# Reshaping an antibody Fv against the antitoxin HicB

The surface this Fv covered on HicB, an antitoxin from Microbacteriaceae, had strands on one side, where F17 and V26 lay among the polar D12, Q19 and Q28. Next came a helical turn from P21 to L23, followed by the acidic D24, and on the other side were R3 and the helical residues L45 to L47. Nothing here comes from a binding experiment: every structure and every effect is a computed prediction.

HicB sequence: MIRKLEATAIRDGKWWFIQIPELDTVGQARRISEIDDAAHEVAALWLNVDPSEVEVSVTVLIPDDVKSLWSVANEQESTAREAVKEAARLRREAVRMLADRGITQRDSARLLGLSTQRVNQLTHS

Starting Fv: VH: EVQLVESGGGLVQPGGSLRLSCAASGFSFSIKGFHWVRQSPGKGLEWVARITTSDGRTRYADSVKGRFTISADTSKNTAYLQMNSLRAEDTAIYYCSRKSWDNLGAFAYWGQGTLVTVSS VL: DIQMTQSPILLSASVGDRVTITCRASQDVENFLAWYQQRTNGSPRLLIYSASRLQSGVPSRFSGSRSGTDFTLTISSLQPEDIADYYCQQLHSQILTFGAGTKVEIK

Predicted structure:
């Protein structure tokens, strides 16, 4: 039976510190590429078992200030995408209002500064 | 407030037994392990034992192997240290402590200690 | 077991002095070293973890450093409230060990 463990890793200065709460122990790695092997080695050693008897799933944590900035960037992008969708809805409504007043797609295109093709797309979207 | 509170210390004759308790409270995360650390005038701080609560695995300092037993009751957030065949050199203040994950495994949590005196 | 050789055993200094306590591990403990302060009748208090990281609430006059297996705790300007015993501890092995301690006093 393979024992499955969860670990986390966080950057601290020049090192990646690995935490395995279930074993009440820690490890470290110099490079991010070494984290999985280091966690596995520490776990097998701490349990005093063959390495094939344990698996460790490591979550590498982003520093809080970097994570916050990244989150703000993603939220700004999400807001921008929503604004683009609303603009598209409003443009479709404007074209519909011109059509309801009997204005041709060609004339609507001139009024809105669009191609006739684009007005047609907005009408049928 | 997070707290560790030791109890059960006292005066006992050589060869006797005592059972120490460490009650934990105020922690917002599950307790994964308990450690006992003792302090005597001649030896300073000495780690004694640990238990991991996930699987009950234990480790002991050589000076207490075979005489002391650490255990835990996770439903009560309490660890115990059963001390048998006590010797004069076991006279110490016994602290309960836990590792802190925010402190990369260092002992950030300590109780007030409980005094064990072994003398005839 | 990993021996932690701590020196000096007793350190007497004046207020404002720079104070240095050293700890040598008998084998590589990587960065798994902590420093504790213990005042008279108090419990140990974590000062430094991971060899050089300052614990929250500890004054910035405390610092830690590592050179191989040699570790140093420094108090840049000793204060009266720093009168205490200081201990290093390795947590690299499953058997944890402390240095013998350093008593710091004001002369």
């Amino acid at each position: 039976m393979i024992r499955k463990l969860e670990a986390t890793a966080i950057r601290d200065g020049k090192w990646w510190f690995i935490q395995i709460p279930e074993l009440d122990t820690v490890g470290q790695a110099r490079r991010i590429s070494e984290i999985d092997d280091a966690a596995h080695e520490v776990a097998a050693l701490w349990l005093n078992v063959d390495p094939s008897e344990v698996e460790v799933s490591v979550t590498v944590l982003i520093p809080d200030d970097v994570k916050s900035l990244w989150s703000v960037a993603n939220e700004q992008e999400s807001t921008a995408r929503e604004a683009v969708k609303e603009a598209a809805r409003l443009r479709r409504e404007a074209v519909r209002m011109l059509a309801d007043r009997g204005i041709t797609q060609r004339d609507s295109a001139r009024l809105l500064g669009l191609s006739t093709q684009r007005v047609n797309q907005l009408t049928h979207s | 407030e997070v707290q560790l509170v030791e109890s059960g210390g006292g005066l006992v004759q050589p060869g006797g037994s005592l059972r120490l308790s460490c009650a934990a409270s105020g922690f917002s995360f599950s307790i994964k392990g308990f450690h006992w650390v003792r302090q005597s005038p001649g030896k300073g701080l000495e780690w004694v034992a640990r238990i991991t609560t996930s699987d009950g695995r234990t480790r002991y300092a050589d000076s207490v192997k075979g005489r002391f037993t650490i255990s835990a009751d996770t439903s009560k957030n309490t660890a115990y240290l059963q001390m048998n065949s006590l010797r004069a050199e076991d006279t110490a203040i016994y602290y309960c402590s836990r590792k802190s994950w925010d402190n990369l495994g260092a002992f950030a949590y300590w109780g007030q200690g409980t005094l064990v005196t072994v003398s005839s | 077991d990993i021996q932690m050789t701590q020196s000096p055993i007793l350190l007497s200094a004046s207020v404002g002095d720079r104070v240095t306590i050293t700890c040598r591990a008998s084998q590589d403990v990587e960065n798994f070293l902590a420093w504790y302060q213990q005042r008279t009748n108090g419990s140990p208090r974590l000062l430094i973890y991971s060899a050089s990281r300052l614990q929250s609430g500890v004054p910035s006059r405390f610092s830690g450093s590592r050179s191989g297996t040699d570790f140093t705790l420094t108090i840049s300007s000793l204060q009266p409230e720093d009168i205490a015993d200081y201990y290093c501890q390795q947590l690299h092995s499953q058997i944890l060990t402390f240095g013998a301690g350093t008593k710091v006093e004001i002369k």

Antibody residues are marked HC or LC, for heavy or light chain, and numbered sequentially along each chain; unmarked residues belong to HicB. Each variant was built on, and compared with, the best design so far, called the template.

## 1. HC K32Y

HC K32, in CDR-H1, rested against P21. The swap to tyrosine was predicted to be advantageous, and this variant became the template. The ring found no lasting partner, so its own contacts did not explain the gain. Elsewhere, HC R50 left W46, and HC R57 no longer sat near R3, which may have eased charge repulsion.

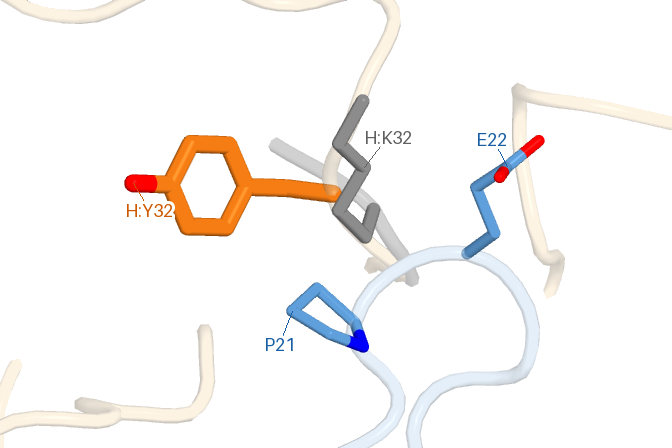
HC K32Y is shown near P21 and E22, with the old side chain gray, the new one orange and target residues blue. Dashes in these pictures mark polar contacts in a single prediction; the text counts only contacts that most of the models share.

## 2. LC E30R

In CDR-L1, LC E30 lay against Q28 and hydrogen-bonded to it. With arginine there, the Fv was predicted to bind more weakly. Its pose was uncertain, but replacing a hydrogen-bond acceptor with a longer, positive donor plausibly spoiled the pairing with Q28.

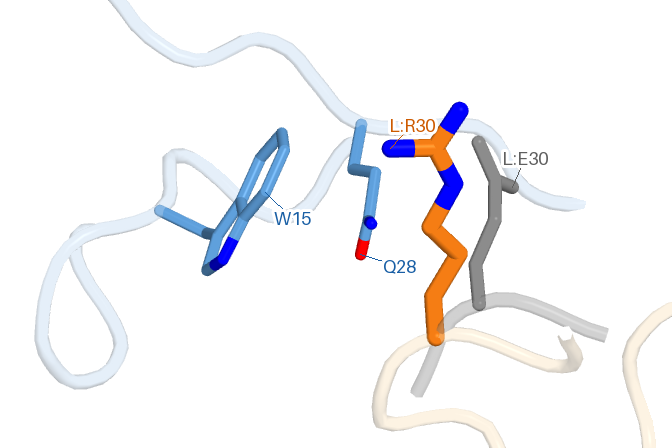
LC E30R is shown with target W15 and Q28.

## 3. HC R50K, D55L, R57S and L104I

Three of these swaps fell in CDR-H2, where HC R50 grazed L23, D24 and W46, HC D55 formed a salt bridge with R3, and HC R57 hydrogen-bonded to the L47 backbone. In CDR-H3, HC L104 lay on D12 and F17. Together the swaps were expected to reduce affinity, and none was kept. No reliable binding geometry emerged. Lost polar contacts were a possible cause, but no single swap could be blamed.

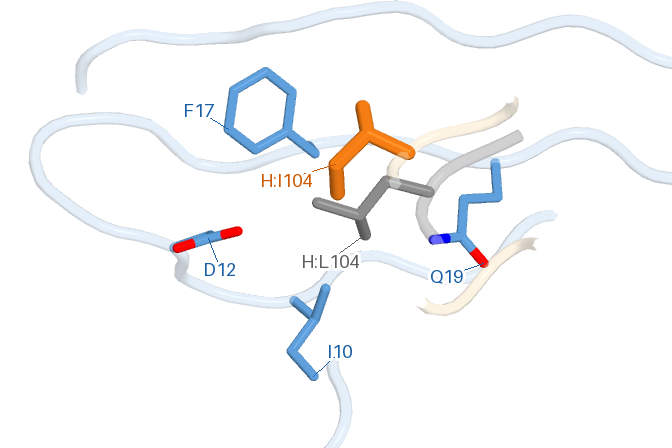
HC L104I is shown with target I10, D12, F17 and Q19.

## 4. HC K99N

HC K99, in CDR-H3, held D24 through both a salt bridge and a hydrogen bond to its backbone. Asparagine was predicted to be severely damaging. The complex could not be placed with confidence, but a short, neutral amide probably lacked the reach and the charge to engage D24 as lysine had.

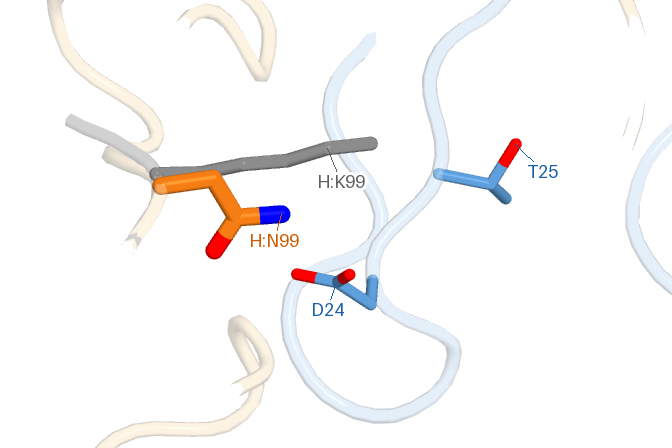
HC K99N, overlaid on the template's pose, is shown with target D24 and T25.

## 5. LC L91Q

LC L91, in CDR-L3, only brushed V26. Glutamine was predicted to be tolerated, without benefit, so the template kept leucine. The new side chain made no persistent contact with HicB, suggesting that little depended on this position.

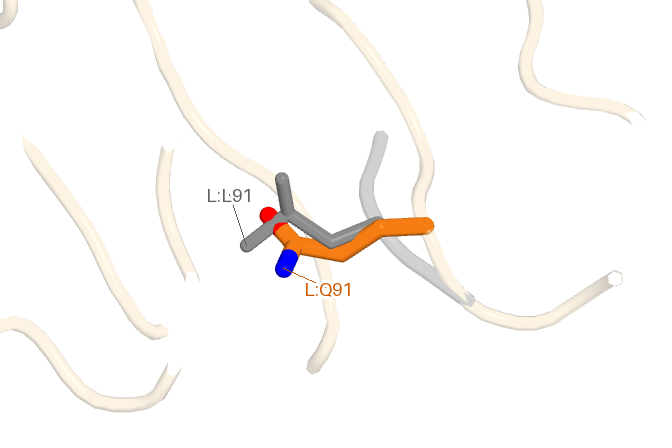
LC L91Q is shown, with no target residue near enough to draw.

## 6. LC F32Y

The ring of LC F32, in CDR-L1, spread across F17, V26, G27 and Q28. Making it a tyrosine was expected to reduce affinity. The pose was poorly defined; perhaps the added hydroxyl had no room, or no polar partner, against these strands.

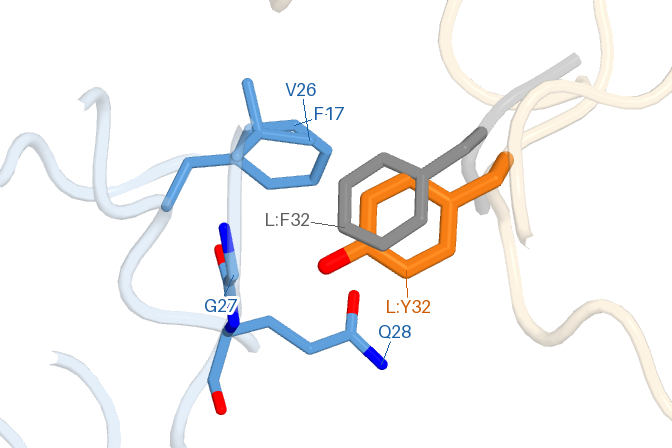
LC F32Y is shown with target F17, V26, G27 and Q28.

## 7. HC D55V

HC D55, which leaned on R3 and paired with its charge, was now swapped on its own. The valine variant was predicted to bind more weakly. It gave no dependable structure, though loss of the salt bridge was the likely cause, consistent with the earlier combination that put leucine here.

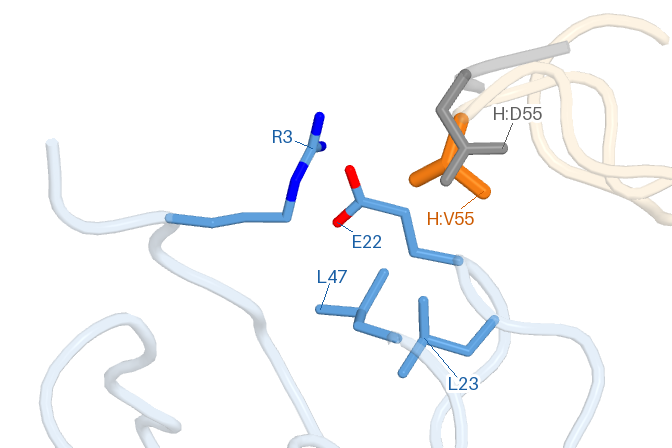
HC D55V is shown with target R3, E22, L23 and L47.

## 8. HC R50T

HC R50 made only glancing contact with L23, D24 and W46. Threonine was expected to reduce affinity sharply. The binding geometry was left unresolved, and such light contacts did not account for so large a loss. An indirect effect on the neighboring loops was one possibility.

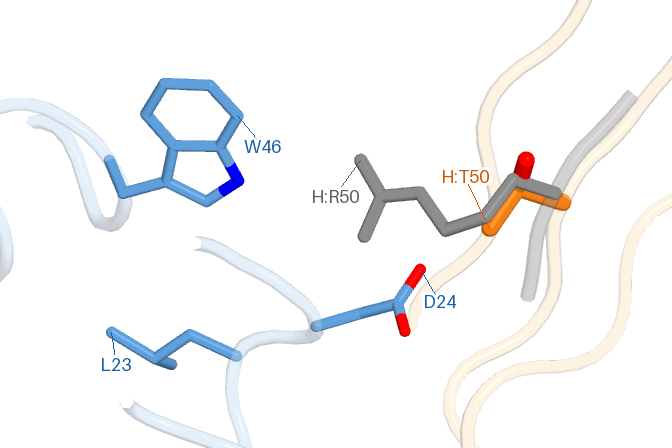
HC R50T, overlaid on the template's pose, is shown with target L23, D24 and W46.

## 9. LC S50R

LC S50, in CDR-L2, hydrogen-bonded to D12. The arginine variant was predicted to bind more tightly and became the template. LC R50 formed a salt bridge with D12, lay against F17 and hydrogen-bonded to Q28, so its length and charge probably let it span a patch that serine could only reach the edge of. Meanwhile HC L104 picked up I10, and HC W101 lost its contact with T25 and its backbone hydrogen bond to Q19.

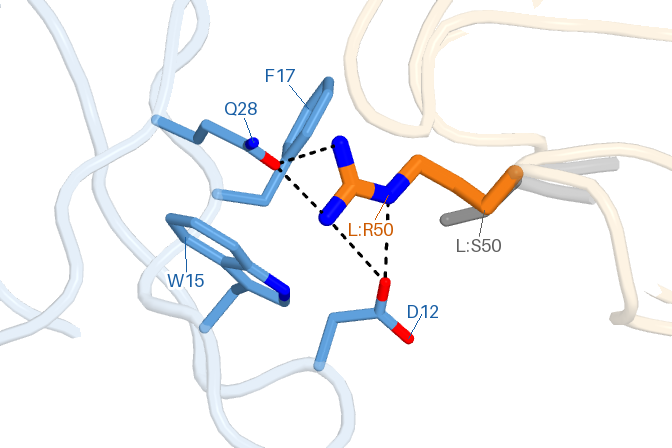
LC S50R is shown with target D12, W15, F17 and Q28.

## 10. HC G33W

HC G33, in CDR-H1, sat just within reach of D24. Tryptophan here was predicted to be highly damaging. With no trustworthy pose to inspect, the simplest inference was that the indole crowded the space where HicB presented D24.

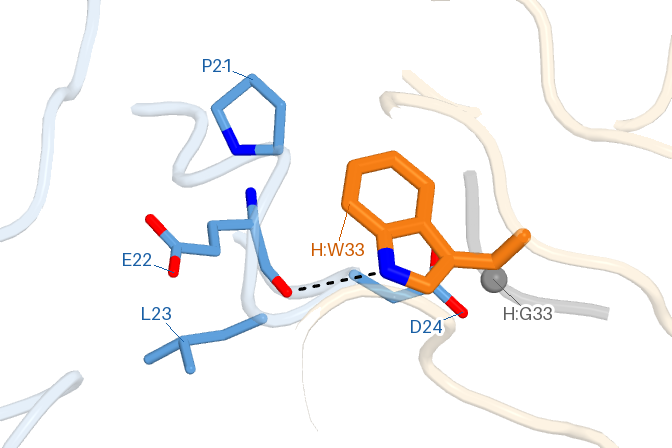
HC G33W is shown with target P21, E22, L23 and D24.

## 11. HC T52S

HC T52, in CDR-H2, nestled against L23. Trimming it to serine was expected to reduce affinity. The serine hydrogen-bonded to the E22 backbone instead, and the D24 salt bridge passed from HC K99 to HC R50. Either the missing methyl group or this rearrangement could have been responsible.

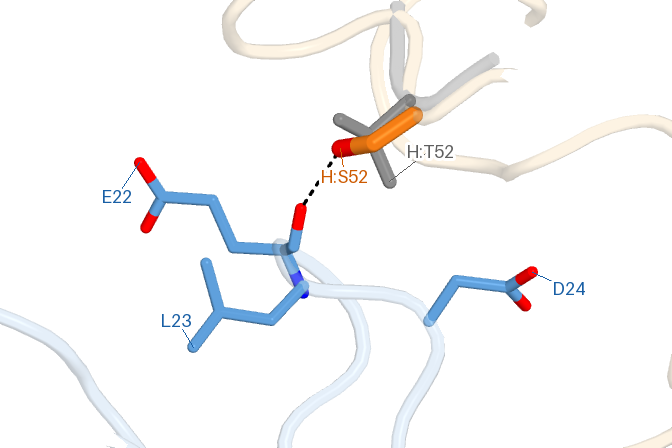
HC T52S is shown with target E22, L23 and D24.

## 12. HC G105F

HC G105, in CDR-H3, skimmed F17 and V26. Phenylalanine was expected to enhance affinity greatly, and it entered the template. The ring settled against F17, Q19 and V26, probably burying hydrophobic surface that glycine had left uncovered. The loop's contacts also shifted: HC W101 gave up Q19, D24 and V26, while HC L104 came against Q19 and P21 and hydrogen-bonded to Q19 through its own backbone.

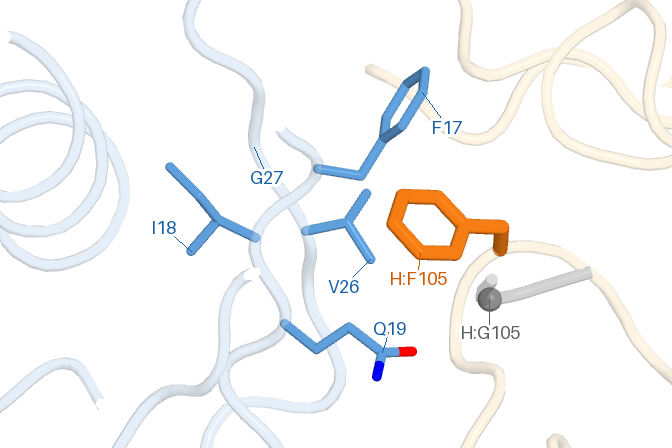
HC G105F is shown with target F17, I18, Q19, V26 and G27.

## 13. HC S54N

HC S54, in CDR-H2, touched E22 and hydrogen-bonded to its backbone. The asparagine variant was predicted to bind about as tightly, and serine stayed. The amide also touched and hydrogen-bonded to E22, apparently an even exchange.

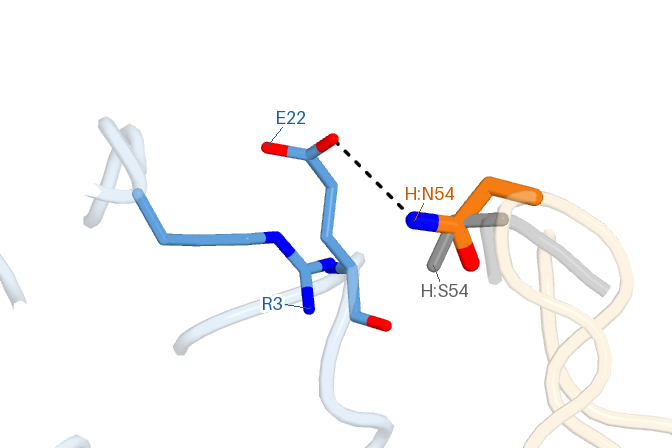
HC S54N is shown with target R3 and E22.

## 14. HC S30T and R50F with LC F32V and R53N

HC S30, in CDR-H1, had no stable contact with HicB. HC R50 by now touched W46 and engaged both the charge and the backbone of D24. LC F32 covered F17 and V26 to Q28, and LC R53, in CDR-L2, formed a salt bridge with D12. The combination was predicted to be advantageous, and all four swaps were carried forward.

HC T30 remained free, HC F50 lay against D24 and W46, LC V32 kept only V26, and LC N53 hydrogen-bonded to D12. Nearby, the LC N31 backbone gained a hydrogen bond to Q28, HC R57 reached W46, and HC T52 traded L23 for the E22 backbone. The smaller valine may have let CDR-L1 approach Q28, but the gain could not be assigned to any one swap.

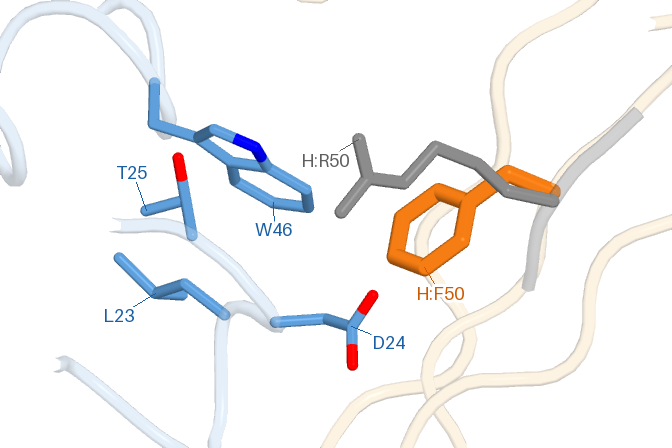
HC R50F is shown with target L23, D24, T25 and W46.

## 15. HC F50S

HC F50 rested on D24 and W46. Serine was predicted to be tolerated, though it was not adopted. It made no lasting contact, while HC T52 returned to L23 and LC Q94 hydrogen-bonded to the W46 backbone, perhaps in compensation. The ring thus looked dispensable, and the earlier loss with threonine may have reflected that residue's branched shape or the older template.

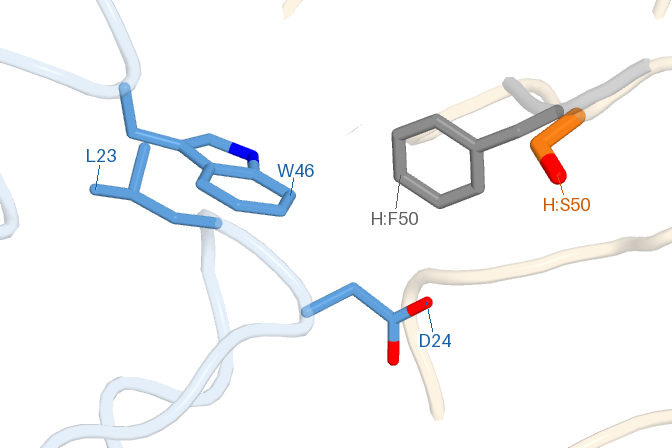
HC F50S is shown with target L23, D24 and W46.

## 16. LC N53R

LC N53 hydrogen-bonded to D12, and this swap restored the original arginine. Affinity was expected to be essentially unchanged, so asparagine remained. The salt bridge with D12 returned but seemed to add little, possibly because LC R50 already paired with that carboxylate.

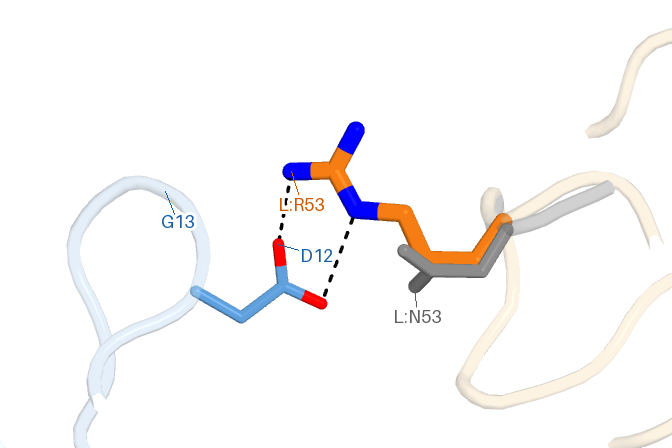
LC N53R is shown with target D12 and G13.

## 17. HC F50Y

This swap added a hydroxyl to HC F50, the ring lying on D24 and W46. It was predicted to be neutral, and the template stood. Tyrosine merely grazed L23, while HC R57 left W46 and the LC N31 backbone lost its bond to Q28. As with serine, the result suggested that this template did not rely on packing at HC position 50.

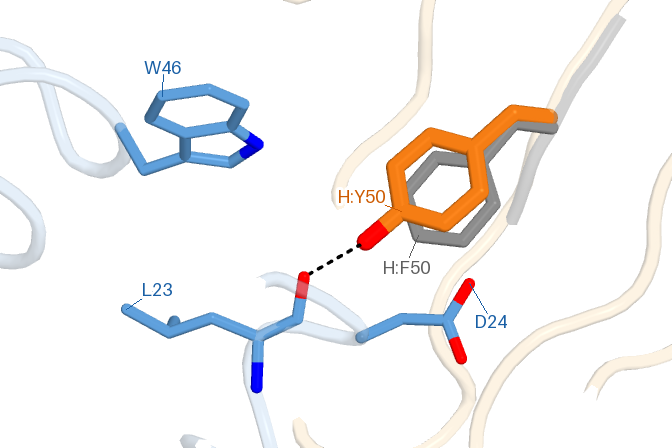
HC F50Y is shown with target L23, D24 and W46.

## The resulting design

The best design was variant 14, carrying HC S30T, K32Y, R50F and G105F with LC F32V, S50R and R53N. It was predicted to bind far more tightly than the starting Fv. Its interface was modelled with confidence, and in it HC Y32 lay against P21 and E22.

Final Fv: VH: EVQLVESGGGLVQPGGSLRLSCAASGFSFTIYGFHWVRQSPGKGLEWVAFITTSDGRTRYADSVKGRFTISADTSKNTAYLQMNSLRAEDTAIYYCSRKSWDNLFAFAYWGQGTLVTVSS VL: DIQMTQSPILLSASVGDRVTITCRASQDVENVLAWYQQRTNGSPRLLIYRASNLQSGVPSRFSGSRSGTDFTLTISSLQPEDIADYYCQQLHSQILTFGAGTKVEIK

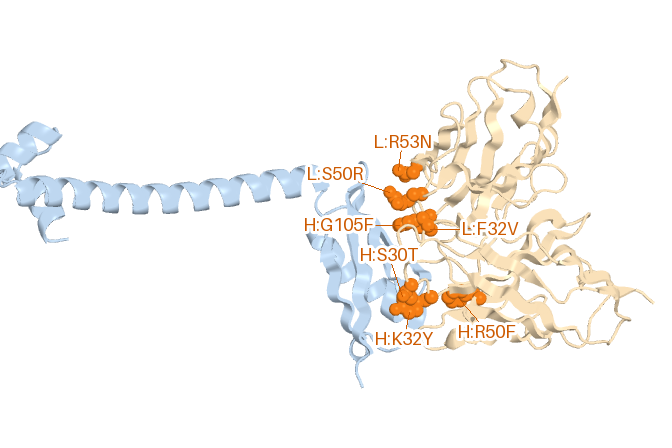
The final complex is shown with HicB pale blue, the Fv pale orange and the side chains that differ from the start as orange spheres.

## What HicB wants from a binder

The predictions favored hydrophobic cover for F17 and V26, above all from phenylalanine at HC 105, supported by HC L104 on Q19 and P21. Around this they favored complementary charges: arginine at LC 50 for D12, lysine at HC 99 for D24 and aspartate at HC 55 for R3. Glutamate was preferred to arginine at LC 30, beside Q28, and threonine to serine at HC 52.

There was latitude at HC 54, LC 53 and LC 91, and in the final template at HC 50, although threonine there had been very costly earlier. The predictions argued most strongly against that swap, a bulky ring at HC 33 and a short neutral residue at HC 99. They also disfavored tyrosine at LC 32 and a hydrophobic replacement for the acid facing R3.